# Nanobody design against a Morganellaceae NinX family phage protein

The starting design is a 119-residue nanobody (VHH), placed across a pair of strands and a neighbouring helix of a NinX family phage protein from Morganellaceae.

Target sequence: MNKYRDKSDYEINKLIARLNDGIHIDDEITDIDCYIQSQSSPSSVLSCNGHISYLIYDFCNNPSDAMPIVIENGISLIFDTGCKAWVAGIAYWVDGCEWQISYEVERMNQYRAAMELFLMMKDAENEK

Starting nanobody: QVQLVESGGGLVQAGGTLKLSCAASGSIDDIVYMAWYRQAPGKQRELVASILSNGRAFYADSVKGRFTISKDNAENTLYLRMNSLKPEDTAVYYCKAHQIKYYKESVYWGQGTQVTVSS

Co-folded model of the target and the binder:
Amino acid sequence: MNKYRDKSDYEINKLIARLNDGIHIDDEITDIDCYIQSQSSPSSVLSCNGHISYLIYDFCNNPSDAMPIVIENGISLIFDTGCKAWVAGIAYWVDGCEWQISYEVERMNQYRAAMELFLMMKDAENEK
Amino acid sequence: QVQLVESGGGLVQAGGTLKLSCAASGSIDDIVYMAWYRQAPGKQRELVASILSNGRAFYADSVKGRFTISKDNAENTLYLRMNSLKPEDTAVYYCKAHQIKYYKESVYWGQGTQVTVSS
């Protein structure tokens, strides 16, 4: 069961950000310290580095945030023309024949699908 | 952990028929495809046929039309029906299974069964 299916993009982005040692998340956004970045997309995750600089992460919607994770973890993305949706999964070669992909997450947003799979992969690592 | 045990090999005359079996046991639910390989003395192991979980099958050119791969999902057994056998089909036949579990591919091999086709 995919426990991430019903979470918002913001919740997903926040979970991903917490796995990155270089990202500092301020759960209490104030008018002074993080206000500028809170006016971005509601799915965005703010990173506060003191009072003078902020970085915005949106893994579910920003390719420049998502694709390094996709590449590092070997996540495959295909568009299934039959379902008219994106699939994130693990590709494997069938001996003598063709590439196949496991259908792990299916969504209209390929980056959101990949981020759900990434979190599921991280959960599996911790259960080992 | 997947265990594969082949059976059904033996000696047969050219033109004959054999049916190989490969019984799979263990954590078999995550097998994504299975295959038959063969290795003749002094040669490299070569693909004979493969089958996906949905039943779609692929064959080496040297066996097309003569061999049929199939799987009984209820018995968790892979089959290779070999018709019109030729001396060049003489080899040890190996069952192979590919599993994706915890987002990682694992490969399992059986111990092999000897097939000898006499002139």

All structures and binding effects here are model predictions, and experiments might show otherwise. Numbering is sequential along each chain, without an antibody scheme.

The binder's Tyr33, Tyr37, Leu47, Ser50 and Lys96 surround target Asp95, in the loop between the strands. From CDR3, binder Tyr103 lies between target Ile90 and the helix bearing Leu117, Met120, Met121 and Ala124. Each round is compared with the reference, the best design so far.

## Round 1: Y33N

The binder with Y33N should bind less avidly than the reference. In CDR1, Tyr33 covers target Tyr92 through Asp95 and hydrogen-bonds to Trp93's backbone and to Asp95. The variant cannot be placed reliably, but in this background the smaller asparagine probably leaves that coverage unreplaced.

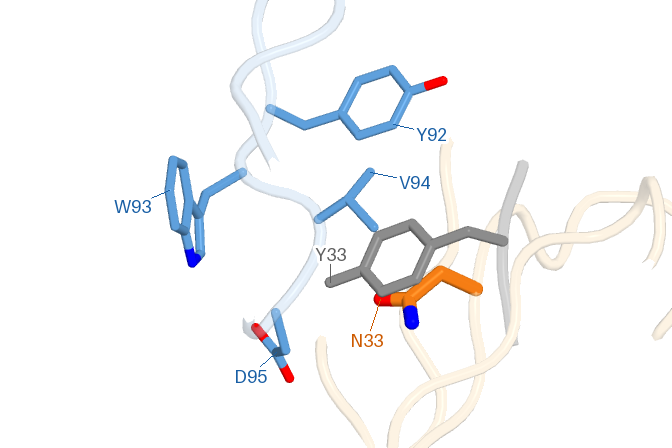
Y33N beside target Tyr92, Trp93, Val94 and Asp95, with the old side chain gray, the new one orange and the target blue. These views use one predicted model apiece and draw its polar contacts as dashes; the text follows the consensus of the predictions, so the two can differ.

## Round 2: A35I/K96L

One would expect A35I/K96L to bind far more weakly than the reference. Binder Ala35 only grazes target Asp95, while Lys96 forms a salt bridge with it. The variant's pose is uncertain; plausibly, greasy side chains leave this carboxylate short of polar partners.

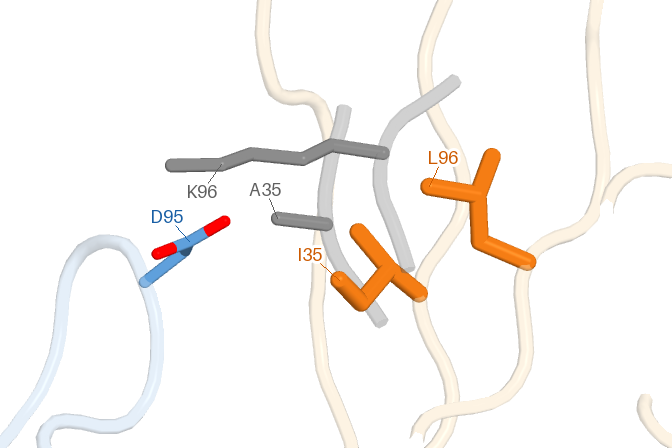
A35I/K96L near target Asp95.

## Round 3: F58Y/K101P

For F58Y/K101P, the prediction is a large affinity loss. In CDR2, Phe58 rests against target Cys97, while Lys101 in CDR3 has no lasting contact. Proline could distort CDR3, but without a dependable pose the cause stays open.

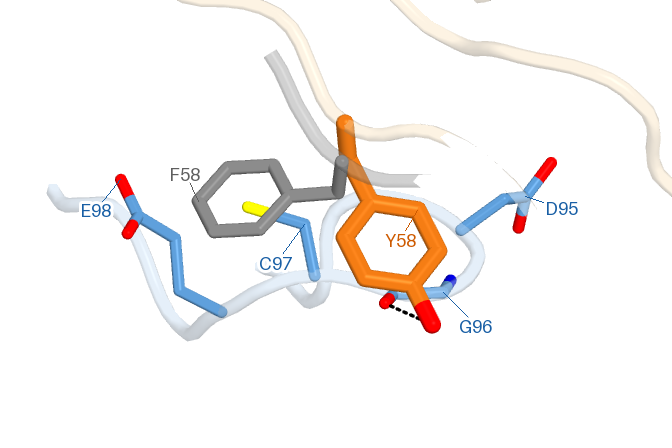
F58Y near target Asp95, Gly96, Cys97 and Glu98.

## Round 4: H98K/K104R

The H98K/K104R binder should hold the target less avidly than the reference. Binder His98 brushes target Asp95, and Lys104 sits near the like charge of target Lys128. Arginine would preserve that possible repulsion, though no trustworthy pose emerges to explain the loss.

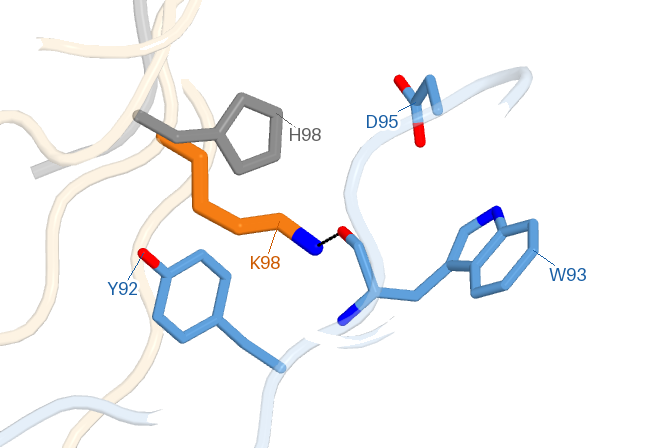
H98K beside target Tyr92, Trp93 and Asp95.

## Round 5: R56M/I100L/Y102F/E105V

Much weaker binding is expected of R56M/I100L/Y102F/E105V, whose placement is unresolved. In the reference, Ile100 and, marginally, Glu105 meet target Tyr92, while Tyr102 touches Ala124 and Lys128. Methionine cannot keep binder Arg56's salt bridge to target Glu98, one possible cause.

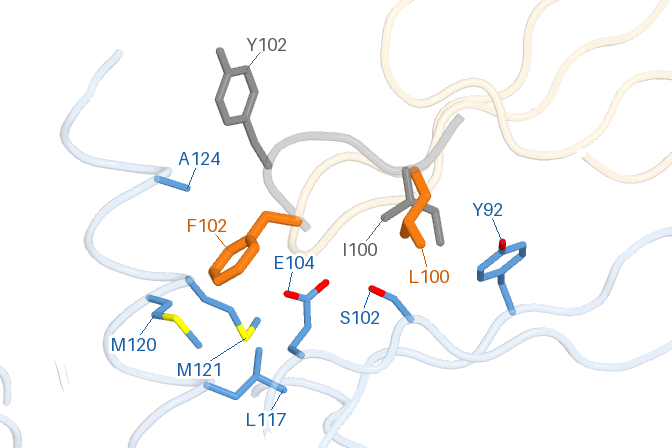
Y102F and I100L with target Tyr92, Glu104, Met120 and Ala124.

## Round 6: Y33F/R56Y/Y103F/E105L

Predicted affinity falls sharply with Y33F/R56Y/Y103F/E105L, and no pose is convincing. The binder gives up Tyr33's hydrogen-bonding hydroxyl and Arg56's pairing with target Glu98. Those losses may matter more than the ring-preserving change at 103 or the leucine near target Tyr92.

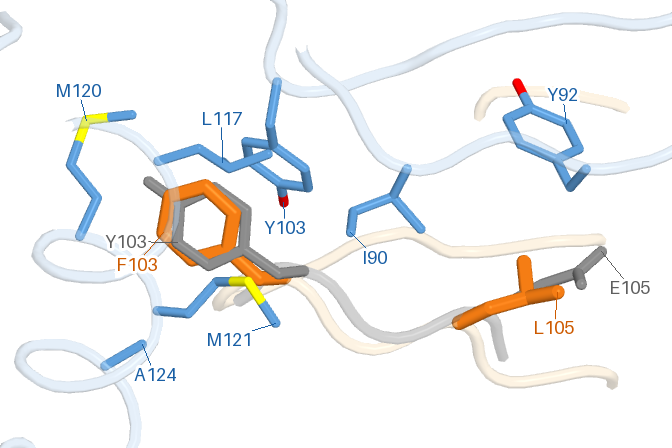
Y103F and E105L with target Ile90, Tyr92, Leu117 and Met120.

## Round 7: S50D/L52W/Y102F/Y103K

The binder with S50D/L52W/Y102F/Y103K should bind far less avidly than the reference. Its pose is unreliable, but chemistry suggests several problems. Aspartate replaces a serine bonded to target Asp95's backbone, bringing acids together; tryptophan may crowd target Val94; and lysine puts charge into Tyr103's largely hydrophobic site.

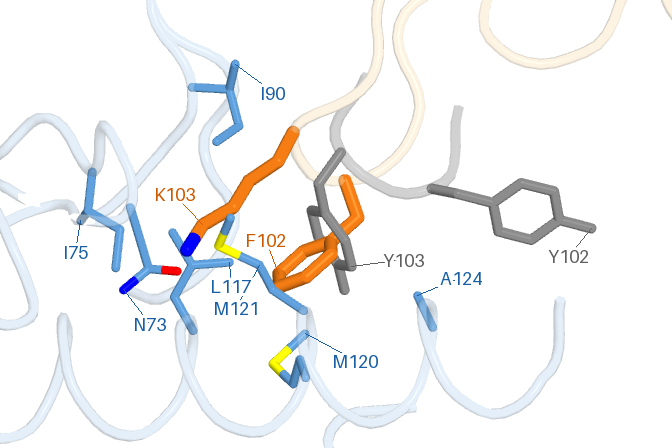
Y103K and Y102F, laid onto the earlier design's pose, with target Ile90, Leu117, Met120 and Ala124.

## Round 8: Y102F/E105Q

One would expect Y102F/E105Q to bind about as tightly as the reference. Binder Phe102 keeps the contacts with target Ala124 and Lys128, suggesting the hydroxyl is dispensable. Gln105 adds a hydrogen bond to target Ala91's backbone without evident benefit. The starting design remains the reference.

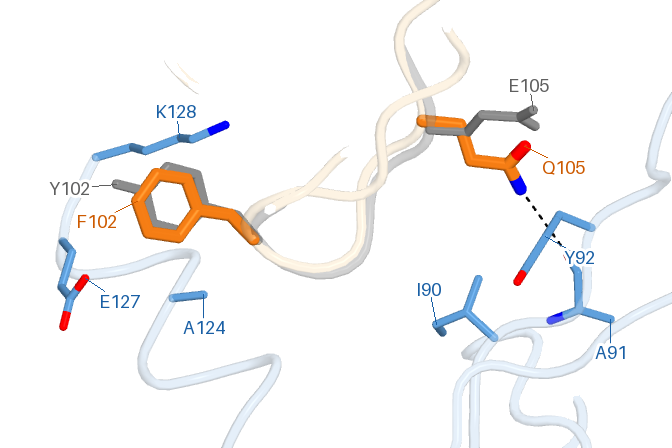
Y102F/E105Q with target Ala91, Tyr92, Ala124 and Lys128.

## Round 9: S50G/K104Y

S50G/K104Y brings a predicted loss of affinity. Tyrosine removes the positive charge near target Lys128, but glycine removes the CDR2 side chain that bonds to target Asp95's backbone. The latter may outweigh any relief, though the variant's position is uncertain.

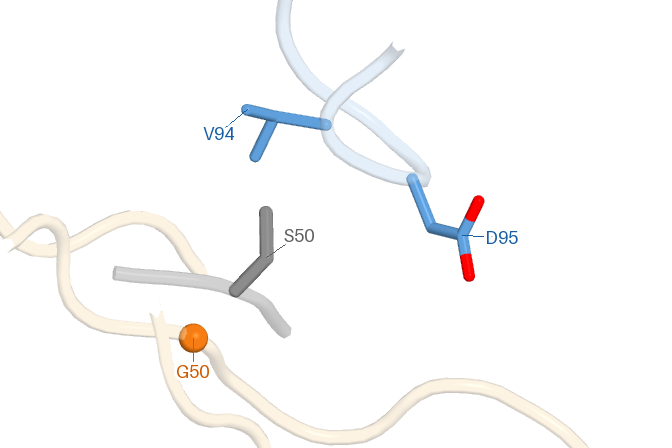
S50G beside target Val94 and Asp95.

## Round 10: Y33N/F58V/H98K/Y103F

The Y33N/F58V/H98K/Y103F binder should bind more avidly than the reference, and it takes over that role. Binder Lys98 now forms a salt bridge with target Asp95 and a hydrogen bond to Trp93's backbone, which Tyr33 previously supplied. Asn33 touches target Val94 and bonds to Asp95's backbone. Val58 reaches target Gly96 as well as Cys97, and Phe103 keeps the hydrophobic contacts.

Y33N and H98K each appeared in a losing variant earlier. They may be complementary, with asparagine making room for lysine, but no variant isolates the pair.

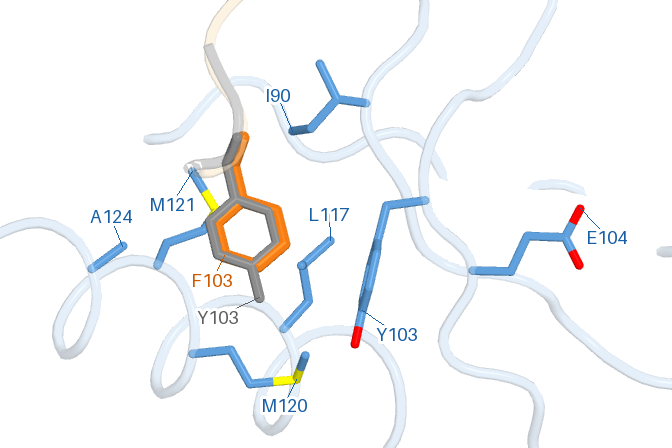
Y103F with target Ile90, Leu117, Met120, Met121 and Ala124.

## Round 11: N33R/S50M/L52I/R56G

Against the new reference, N33R/S50M/L52I/R56G is expected to bind far more weakly. It replaces the binder residues bonded to target Asp95's backbone, alters the contact with Val94 and removes the salt bridge to Glu98. No credible pose results; crowding and lost polar contacts are both plausible.

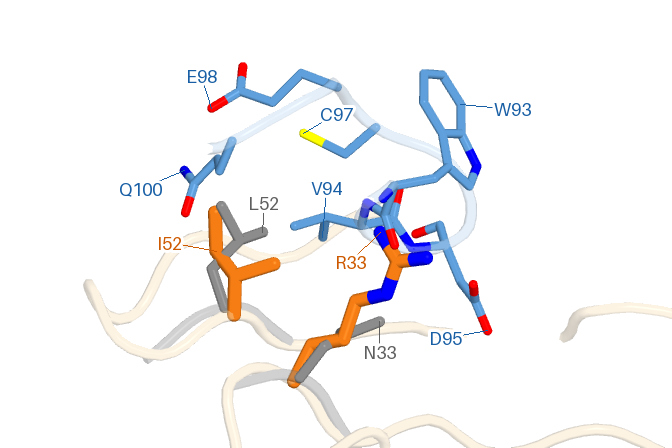
N33R and L52I, laid onto the earlier design's pose, with target Val94, Asp95 and Glu98.

## Round 12: Y102D/E105I

Y102D/E105I yields a predicted affinity gain and becomes the reference. Binder Glu105 had no stable contact, whereas Ile105 settles against target Ile90 and Tyr92, a surface suited to hydrocarbon. Asp102 retains the contact with target Ala124 and brings negative charge toward Lys128. Either change could contribute.

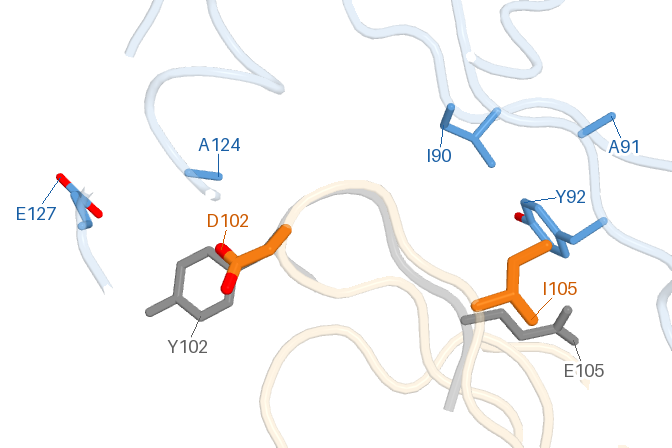
Y102D/E105I with target Ile90, Tyr92 and Ala124.

## Round 13: V58F/F103L

The binder with V58F/F103L should bind much less avidly than the reference. Phe58 keeps target Cys97 but loses Gly96. Leu103 no longer reaches target Ile90 or Ala124, and binder Asp102 also leaves Ala124. Both ends of the interface appear to fit less closely.

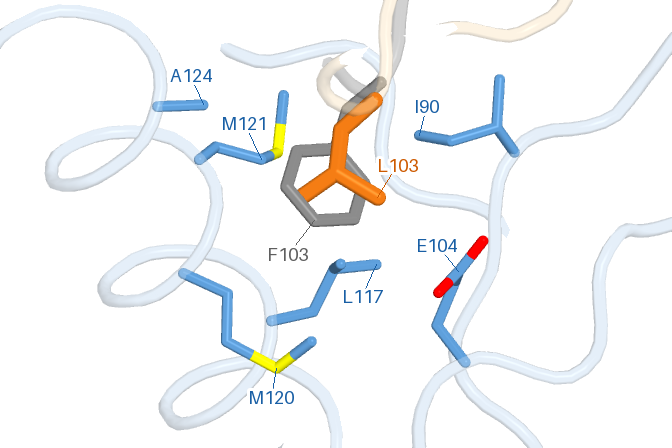
F103L with target Ile90, Leu117, Met120 and Ala124.

## Round 14: I100L

One would expect I100L to bind more tightly, making it the new reference. Binder Ile100 touches target Tyr92; leucine also reaches Ile90, although binder Ile105 relinquishes that contact. The side chains are isomers, so the gain probably comes from shape, with leucine branching farther from the backbone.

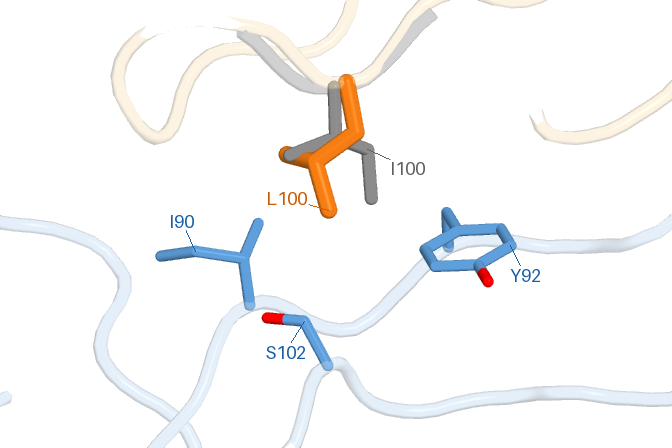
I100L with target Ile90, Tyr92 and Ser102.

## Round 15: F103L

F103L alone lowers predicted affinity. The binder's leucine again misses target Ile90 and Ala124, while Leu100 loses target Tyr92 and Asp102 loses Ala124. An aromatic ring seems necessary to span strand and helix and to keep its CDR3 neighbours seated.

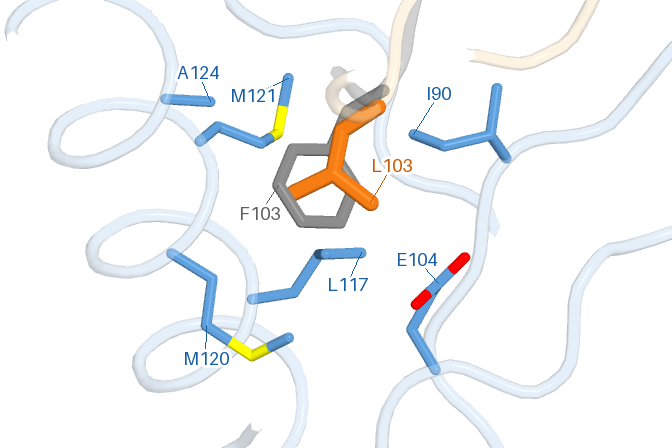
F103L among target Ile90, Met120, Met121 and Ala124.

## Round 16: N33F/D102Y/F103Y/I105L

The N33F/D102Y/F103Y/I105L binder should bind less avidly than the reference. Phe33 forfeits the bond to target Asp95's backbone, and Tyr102 loses the salt bridge that Asp102 makes with target Lys128 in this reference. Leu105 stays on target Tyr92. CDR3 gains backbone hydrogen bonds to the target's own Tyr103 but leaves Ile90, apparently a poor exchange.

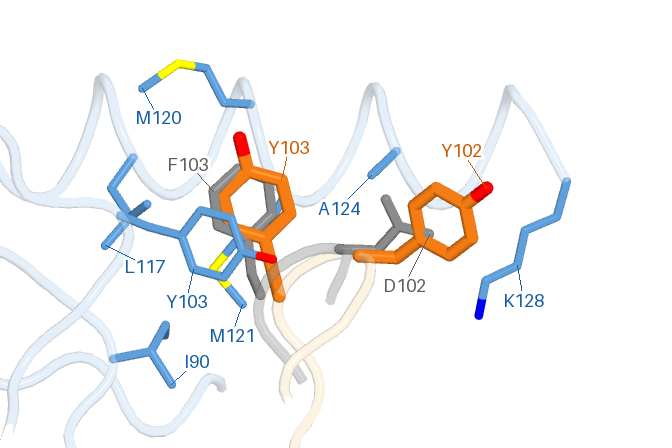
F103Y and D102Y with target Ile90, Tyr103, Ala124 and Lys128.

## Round 17: F103Y

With F103Y alone, one would expect binding about as tight as that of the reference, which is retained. The binder's tyrosine meets the same target residues as phenylalanine, so the ring appears to matter and the hydroxyl very little. Round 16's loss therefore probably involves its other changes.

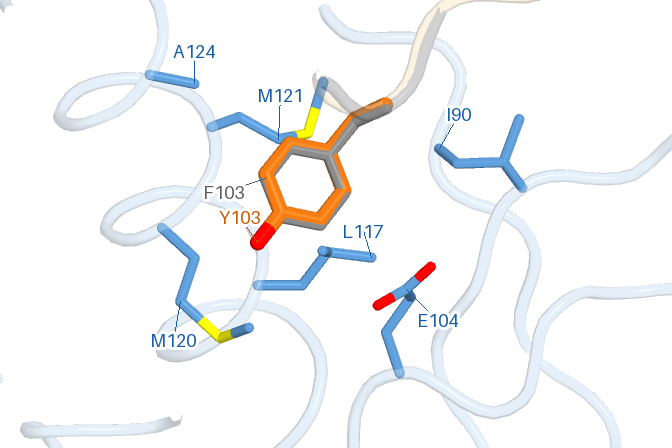
F103Y with target Ile90, Glu104, Leu117 and Met121.

## Round 18: L52I/F103L

For L52I/F103L, the prediction is an affinity loss. Binder Ile52 preserves leucine's contact with target Val94, while the CDR3 losses repeat those of round 15. F103L could account for the result alone.

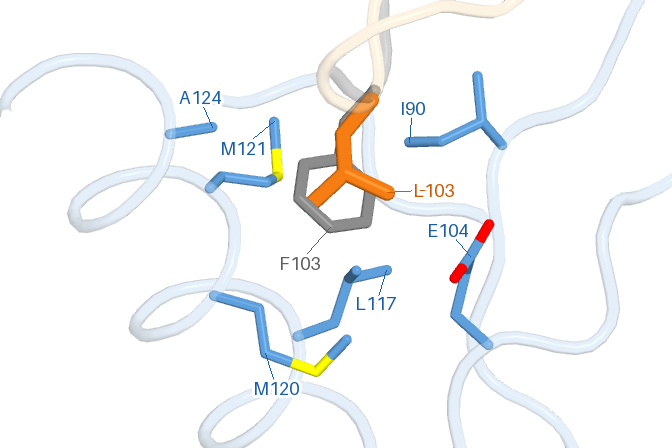
F103L beside target Ile90, Glu104, Met120 and Ala124.

## What the target wants

The best design comes from round 14 and carries Y33N/F58V/H98K/I100L/Y102D/Y103F/E105I. Its interface is modelled with confidence, and its predicted binding is far better than the start's.

Final nanobody: QVQLVESGGGLVQAGGTLKLSCAASGSIDDIVNMAWYRQAPGKQRELVASILSNGRAVYADSVKGRFTISKDNAENTLYLRMNSLKPEDTAVYYCKAKQLKDFKISVYWGQGTQVTVSS

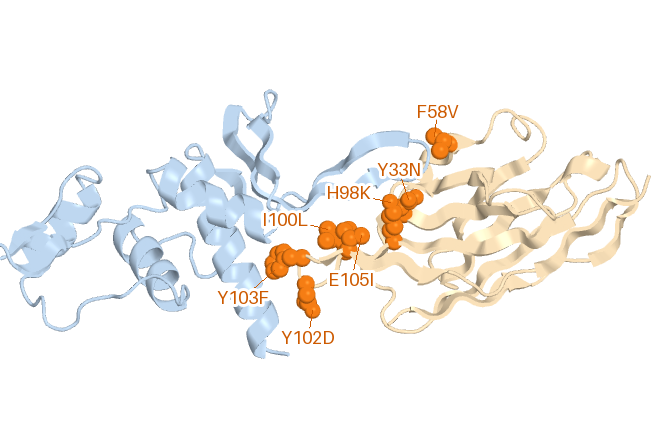
The final complex, with the target pale blue, the binder pale orange and side chains differing from the start as orange spheres.

Around target Asp95, the predictions favor positive charge and hydrogen-bonding partners: binder Lys96 and Lys98, supported by Asn33, Tyr37 and Ser50. Asn33 is favored only alongside the other round 10 changes. Nearby, compact Val58 suits target Gly96 and Cys97, and Arg56 pairs with target Glu98.

On the hydrophobic side, they favor phenylalanine or tyrosine at binder position 103, bridging target Ile90 and the helix. Leu100 and Ile105 cover the Ile90 and Tyr92 patch, with Asp102 facing target Lys128. The ring at 103 and the leucine at 100 have the firmest support, coming from single changes.

The predictions argue against leucine at 103. Less decisively, because other changes accompanied them, they also disfavor lysine there, replacing Ser50 or Arg56, and trading the polar residues around target Asp95 for hydrophobic ones.